Biochemist: The site on coiled-coil domain-containing protein 25 from Aculeata mixes hydrophobic side chains with acids, bases and polar loops. How does a small helical binder cover the greasy parts while satisfying the charges?

The target sequence is: MVYYFTSEVVQPSVTLFMGVDQYENDDLIKWGWPEDVWFHVDKYSSAHVYLRLRLGQTIDDIPSVVLEDAAQLVKANSIEGNKMNDIDVVYTMWSNLKKTPGMEIGQVGFHKDKDVRKIHVAKRINTVVNRLNKTKRSEQVNLRSEREQRDRNEREDKKRLLREQKEREKAEEKRRKEEAEMRSYNSLFNTSNMTSNVENSGYDSDDFM

The starting binder is: WRERFKRIKRVNVGELTLEELRIYKRFLYRFFIQGGPDEEEIDEIAELYLRLKEQQRRLREEAQ

In silico complex, binder last:
């Protein structure tokens, strides 16, 4: 079971979500999306909160107000960190999460430590947390099926874009051919006018055939 | 809050296995994130969770 939240501080709204326990957290790591950004309280136990980017967005494109929503949400869902002041929240792309043999359920490492970002959270902001909690919903989700559908959609989008590119290339080639034919036709018309002025003085019996 | 716990009678329920520690931490975590604890319960649950976490750490070190 996964908890979902909606941040409406921007449009289109942003989906945030978290697992219900360490086992669901492992599944979210396994079946995450390339568009997912993982958030966790630094140094303390907390929920694993994910922000789902739109296609084409990068971790640097997250609006600051959305970043605050995600940071507040993960802090509020840390047993240790909820009431602490001046804590750090770390975040990174899902693809940077590293799971190795011997790690505990729900434990993660990073492929590149330098790709992990930090945001400072001075205190819990109740208006933010309460607003997000009003959007909280739980869903039984087949995470594997959702990731496989995301991957199918990506393949179909690539095929559509390639088909559109080929159609644009065909249209441009047709336009070039029509322009070349028009120039050739105009050249023959001008040559035919000069030839008609000169050759009309000659006899041409092939005109009846 | 700590003063209240000092007056509570304590009993020894034996040692917990790593599996039992995992189960109890899981229940506390799920209860916490679903919004179950009230304000007084949050601190009590956090202290209990930290105790279980420390016990788990000690057992893992003994197994190495």
């Amino acid at each position: 079971m996964v908890y979902y939240f909606t941040s409406e501080v921007v449009q289109p709204s942003v989906t945030l979500f978290m697992g219900v326990d360490q086992y669901e957290n492992d599944d979210l790591i396994k079946w995450g999306w390339p568009e997912d950004v993982w958030f966790h309280v630094d140094k303390y136990s907390s929920a694993h909160v994910y922000l789902r980017l739109r296609l084409g967005q990068t971790i640097d494109d997250i609006p600051s107000v959305v970043l605050e929503d995600a940071a507040q949400l993960v802090k509020a869902n840390s047993i240790e960190g909820n009431k602490m002041n001046d804590i750090d929240v770390v975040y990174t792309m899902w693809s940077n999460l590293k799971k190795t043999p011997g790690m505990e359920i729900g434990q993660v490492g990073f492929h590149k430590d330098k790709d992990v970002r930090k945001i400072h959270v001075a205190k819990r902001i109740n208006t933010v947390v309460n607003r997000l909690n009003k959007t909280k919903r739980s869903e039984q989700v087949n995470l594997r099926s959702e990731r496989e559908q995301r991957d199918r959609n990506e393949r179909e989008d690539k095929k559509r874009l390639l088909r559109e590119q080929k159609e644009r290339e065909k249209a441009e080639e047709k336009r070039r051919k029509e322009e070349a034919e028009m120039r050739s036709y105009n050249s023959l018309f001008n040559t035919s006018n000069m030839t008609s002025n000169v050759e009309n003085s000659g006899y041409d019996s092939d005109d009846f055939m | 809050w700590r003063e209240r716990f000092k007056r509570i009678k304590r009993v020894n329920v034996g040692e917990l296995t790593l599996e039992e520690l995992r189960i109890y931490k899981r229940f506390l975590y799920r209860f916490f994130i679903q919004g179950g604890p009230d304000e007084e319960e949050i601190d009590e649950i956090a202290e209990l969770y930290l105790r279980l976490k420390e016990q788990q750490r000690r057992l893992r070190e003994e197994a190495q």

Structural biologist: Every structure and binding effect here is computed, not measured. Initially, the binder's second helix lies against target V20, D21 and I79, while its third faces target E80 and K83. Each variant is built on the running best and compared with it.

Biochemist: What do Y29H and L50V do?

Structural biologist: The pair is predicted to bind better and becomes the running best. In helix 2, residue 29 moves from target D21 to A47; in helix 3, valine still touches target E80. Binder Q34 and Y49 gain hydrogen bonds to target Y3 and S45, but neither substitution can be credited alone.

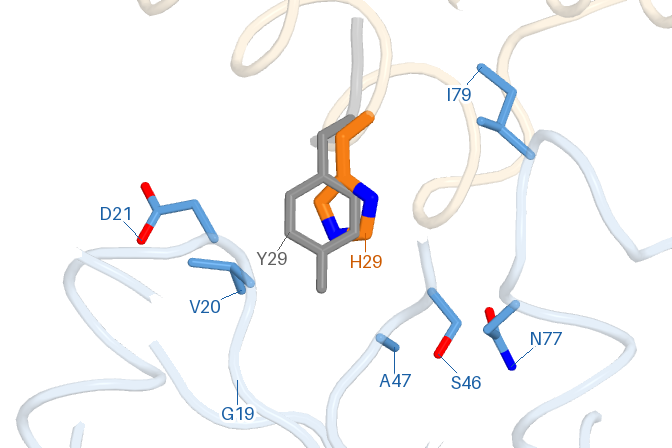
Y29H near target D21 and A47, with the old side chain gray, the new one orange and target residues blue. Each close-up shows one of several predicted models, with close polar atoms joined by dashes; the text goes by what most predictions agree on, which may be fewer bonds.

Biochemist: And L28M, E39Q, K53V and R60W?

Structural biologist: That variant is far inferior by the score, and cannot be placed reliably on the target. Binder L28 and E39 only graze the site, whereas K53 and R60 form salt bridges with target E80 and E104. Removing those positive charges may be the problem.

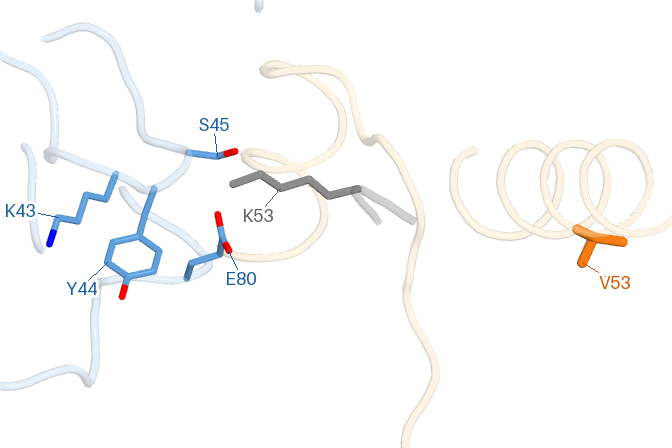
K53V near target S45 and E80, with the variant overlaid on the earlier pose.

Biochemist: What about D43K in helix 3?

Structural biologist: It is expected to reduce affinity sharply, and no dependable binding mode emerges. Binder D43 forms a salt bridge with target K83, so lysine probably turns attraction into repulsion.

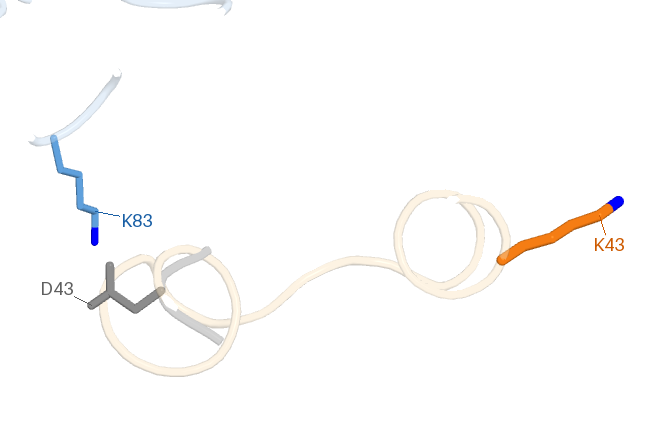
D43K beside target K83, with the variant overlaid on the earlier pose.

Biochemist: How do R30W and Y49R fare?

Structural biologist: They are expected to hurt. Tryptophan spreads over target V20, D21, Q22 and N25 but cannot keep arginine's salt bridge to D21, and binder R26 loses its own. The new R49 pairs with target E80, apparently without compensating.

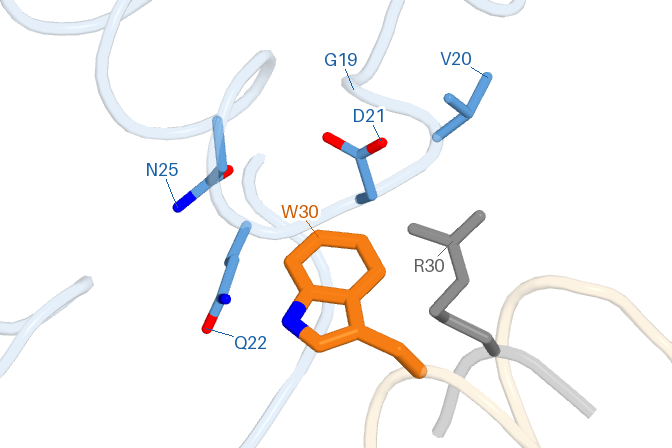
R30W among target V20, D21, Q22 and N25.

Biochemist: And R30Y with F32I?

Structural biologist: This is expected to be a much weaker binder. Tyrosine keeps target V20 but loses D21. In helix 2, F32 covers target N77, S78, I79 and N82, while the smaller isoleucine reaches only N77 and I79. Either loss could matter.

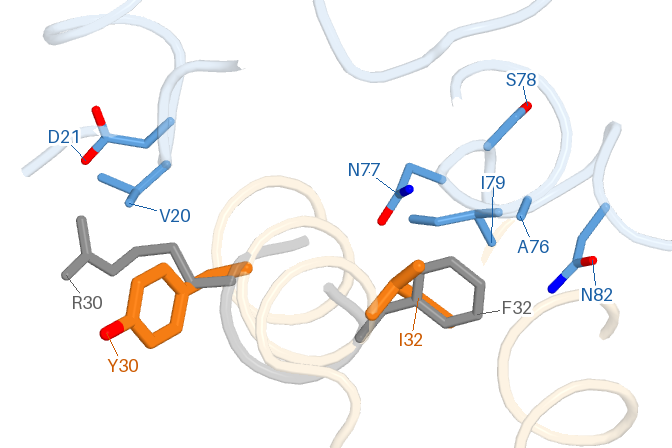
R30Y and F32I near target V20, D21, N77 and I79.

Biochemist: What happens with E39G, in the loop between those helices?

Structural biologist: It is expected to enhance affinity, and is carried forward. Both residues merely brush target K83, and a few contacts elsewhere disappear, so the contacts don't explain the gain. Glycine may let the loop turn more comfortably.

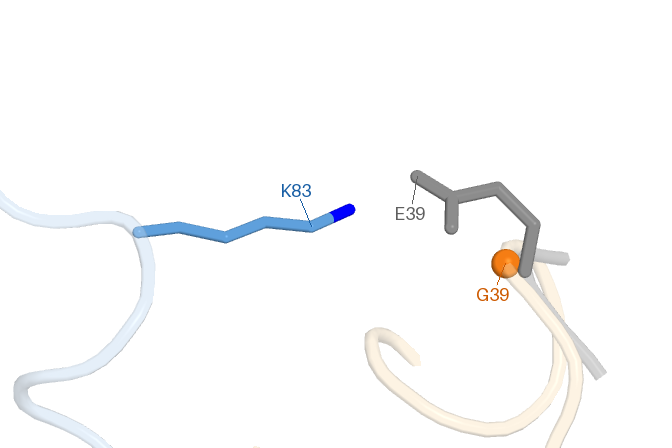
E39G near target K83.

Biochemist: What of R26K, F32R, I33V and I45T together?

Structural biologist: They are predicted to bind far worse, leaving the binder's placement uncertain. Binder R26 pairs with target D21, F32 and I45 touch target I79, and I33 nestles against target Y3, M18 and V20. Making these hydrophobic residues smaller or polar plausibly undermines the interface, though no culprit is isolated.

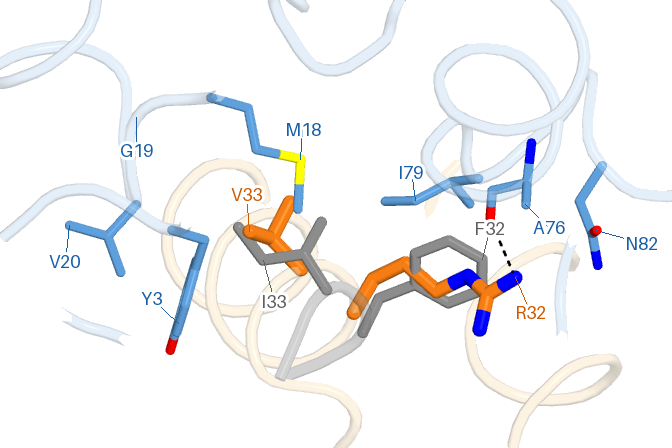
I33V and F32R near target Y3, M18, V20 and I79.

Biochemist: And R4E, H29Y, A46H and V50L?

Structural biologist: This set is superior by the score and becomes the running best. The restored Y29 hydrogen-bonds to target N25 and the backbone of target S46. Binder H46 rests against target I79 and K83, where alanine only skimmed I79. Residue 50 still meets target E80, and residue 4, in helix 1, has no lasting target contact. The added contacts may outweigh binder R26 losing its bridge to D21. Since the first variant's substitutions are both reversed, their value may depend on context.

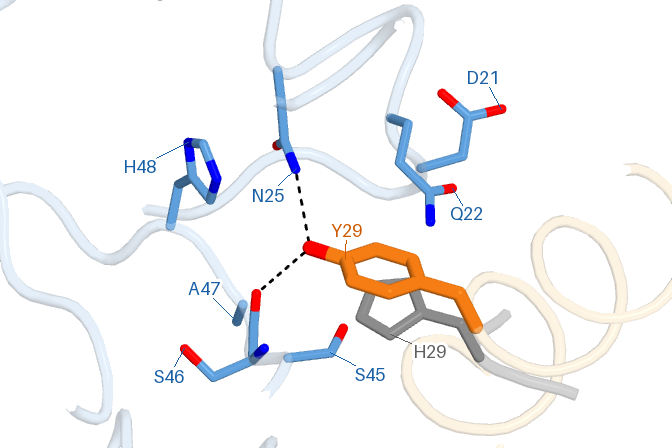
H29Y near target D21, Q22, N25 and S46.

Biochemist: What do Y29E and H46R give?

Structural biologist: A weaker binder is expected. Glutamate hydrogen-bonds to target S45 but gives up tyrosine's ring contacts and hydrogen bonds. Arginine keeps histidine's neighbors, yet brings a positive charge close to target K83, which probably adds a penalty.

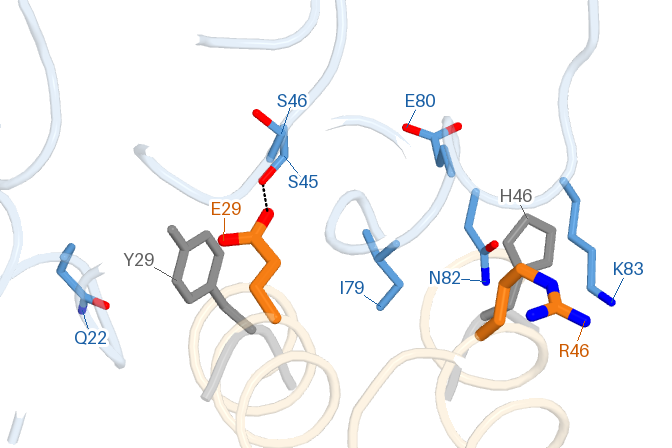
Y29E and H46R near target S45, S46, I79 and K83.

Biochemist: And R30F alone?

Structural biologist: It is predicted to bind worse. Phenylalanine still touches target V20 and D21, but the salt bridge goes, as does binder I33's backbone hydrogen bond to target K136. Arginine probably suits this spot because it offers both a hydrocarbon stem and a charged tip.

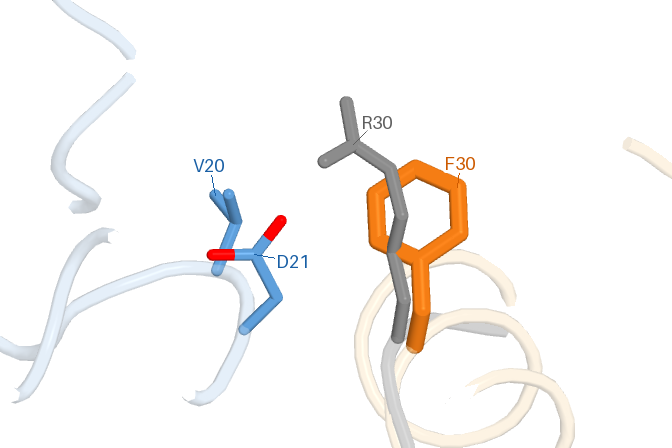
R30F beside target V20 and D21.

Biochemist: How about Y29F, R30A, L50A and R60L?

Structural biologist: The combination is inferior by the score. F29 lacks tyrosine's hydrogen bonds, A30 cannot form the bridge to target D21, and A50 falls short of target E80. Residue 60 has no persistent contact either way. Several losses may add up.

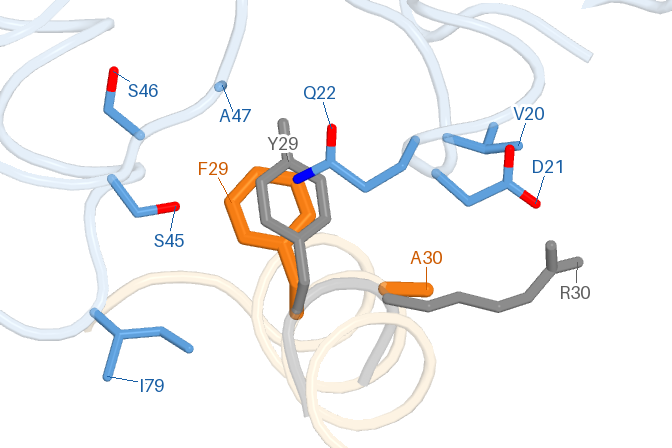
Y29F and R30A near target V20, D21 and S46.

Biochemist: What does I33W do?

Structural biologist: Predicted binding is essentially unchanged, so isoleucine stays. Tryptophan trades target Y3 for M18 and D21 and hydrogen-bonds to the backbone of target N77. Meanwhile, binder Y29 shifts from target N25 to S45. There seems to be room for bulk, with gains and losses cancelling.

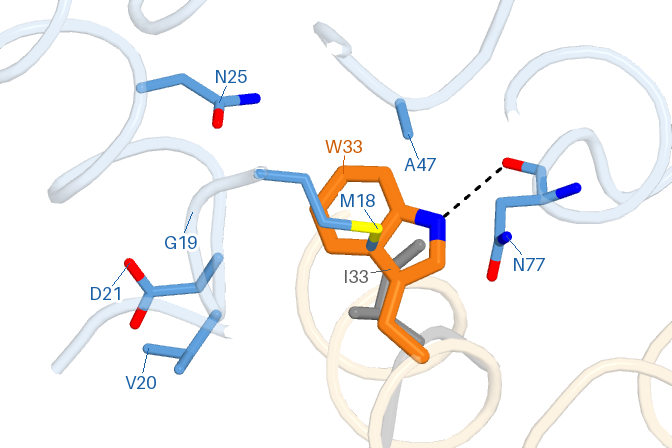
I33W among target M18, V20, D21 and N77.

Biochemist: And G36M with L50E?

Structural biologist: They are expected to hurt badly. Glutamate puts a negative charge beside target E80, where leucine made a neutral contact, suggesting repulsion. In the loop, methionine loses glycine's slight touch on target K136 and may also restrict the backbone.

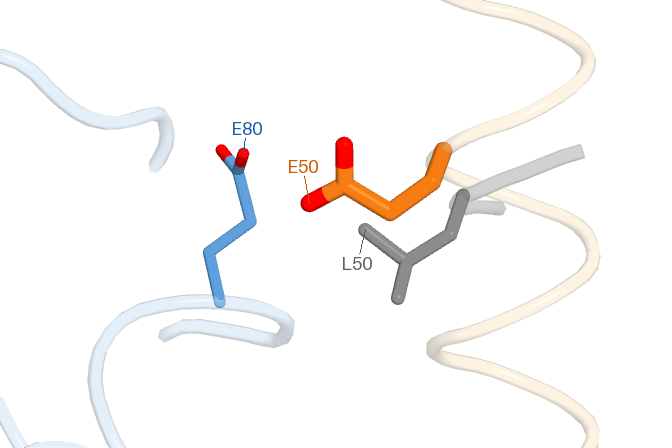
L50E beside target E80.

Biochemist: What about R30D and I45P?

Structural biologist: The pair is predicted to bind much worse. Aspartate hydrogen-bonds to target Q22, but faces target D21 with a like charge. Residue 45 only grazes target I79 before and after, though proline could distort helix 3.

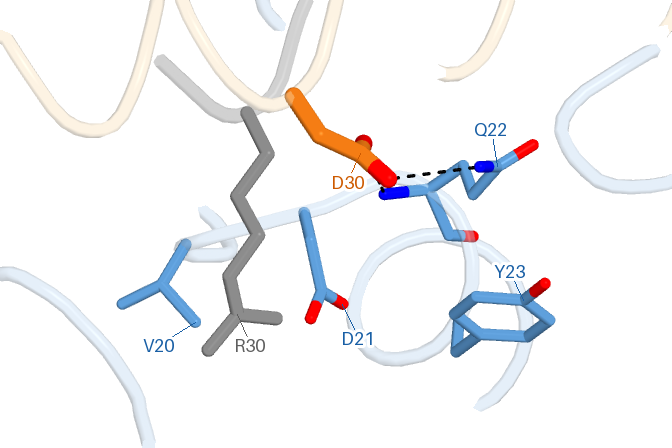
R30D near target D21 and Q22.

Biochemist: And I42T with I45V?

Structural biologist: A large drop in affinity is expected. Residue 42 shifts its faint contact from target N82 to K83, and valine actually sits closer against target I79. Binder Y29 loses its hydrogen bond to target N25, but the contacts hardly explain so large an effect. The isoleucines may support the binder's own fold.

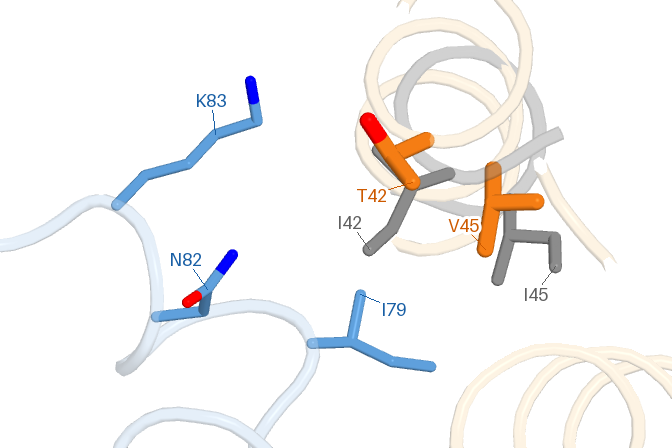
I42T and I45V near target I79, N82 and K83.

Biochemist: Which design comes out on top?

Structural biologist: The one carrying R4E, E39G and A46H relative to the start. It is predicted to bind far better than the starting binder, with a confidently modelled interface.

Its sequence is: WREEFKRIKRVNVGELTLEELRIYKRFLYRFFIQGGPDGEEIDEIHELYLRLKEQQRRLREEAQ

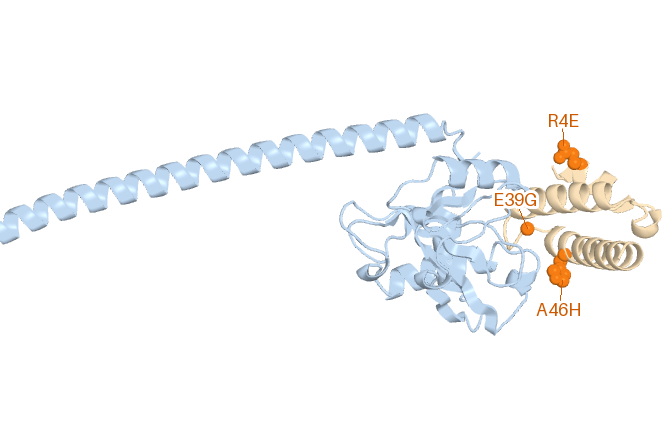
The final complex, with the target pale blue, the binder pale orange and side chains differing from the start as orange spheres.

Biochemist: So what does this target want from a binder?

Structural biologist: The predictions favor hydrophobic contact bordered by matched charges. On binder helix 2, that means aromatic F32 against target N77 to I79, isoleucine or tryptophan at 33 near target V20, and R30 paired with target D21. Y29 supplies hydrogen bonds in the final design, although histidine serves in earlier ones.

In the loop they favor glycine at 39. On binder helix 3, they favor D43 opposite target K83, H46 against target I79, and uncharged residue 50 with positive K53 beside target E80. The clearest single-substitution warnings are against reversing the charge at 43 and replacing R30 with a neutral ring. Combined substitutions also argue against acids at 30 or 50, arginine at 46, and disturbing I42 and I45, however little those isoleucines touch the target.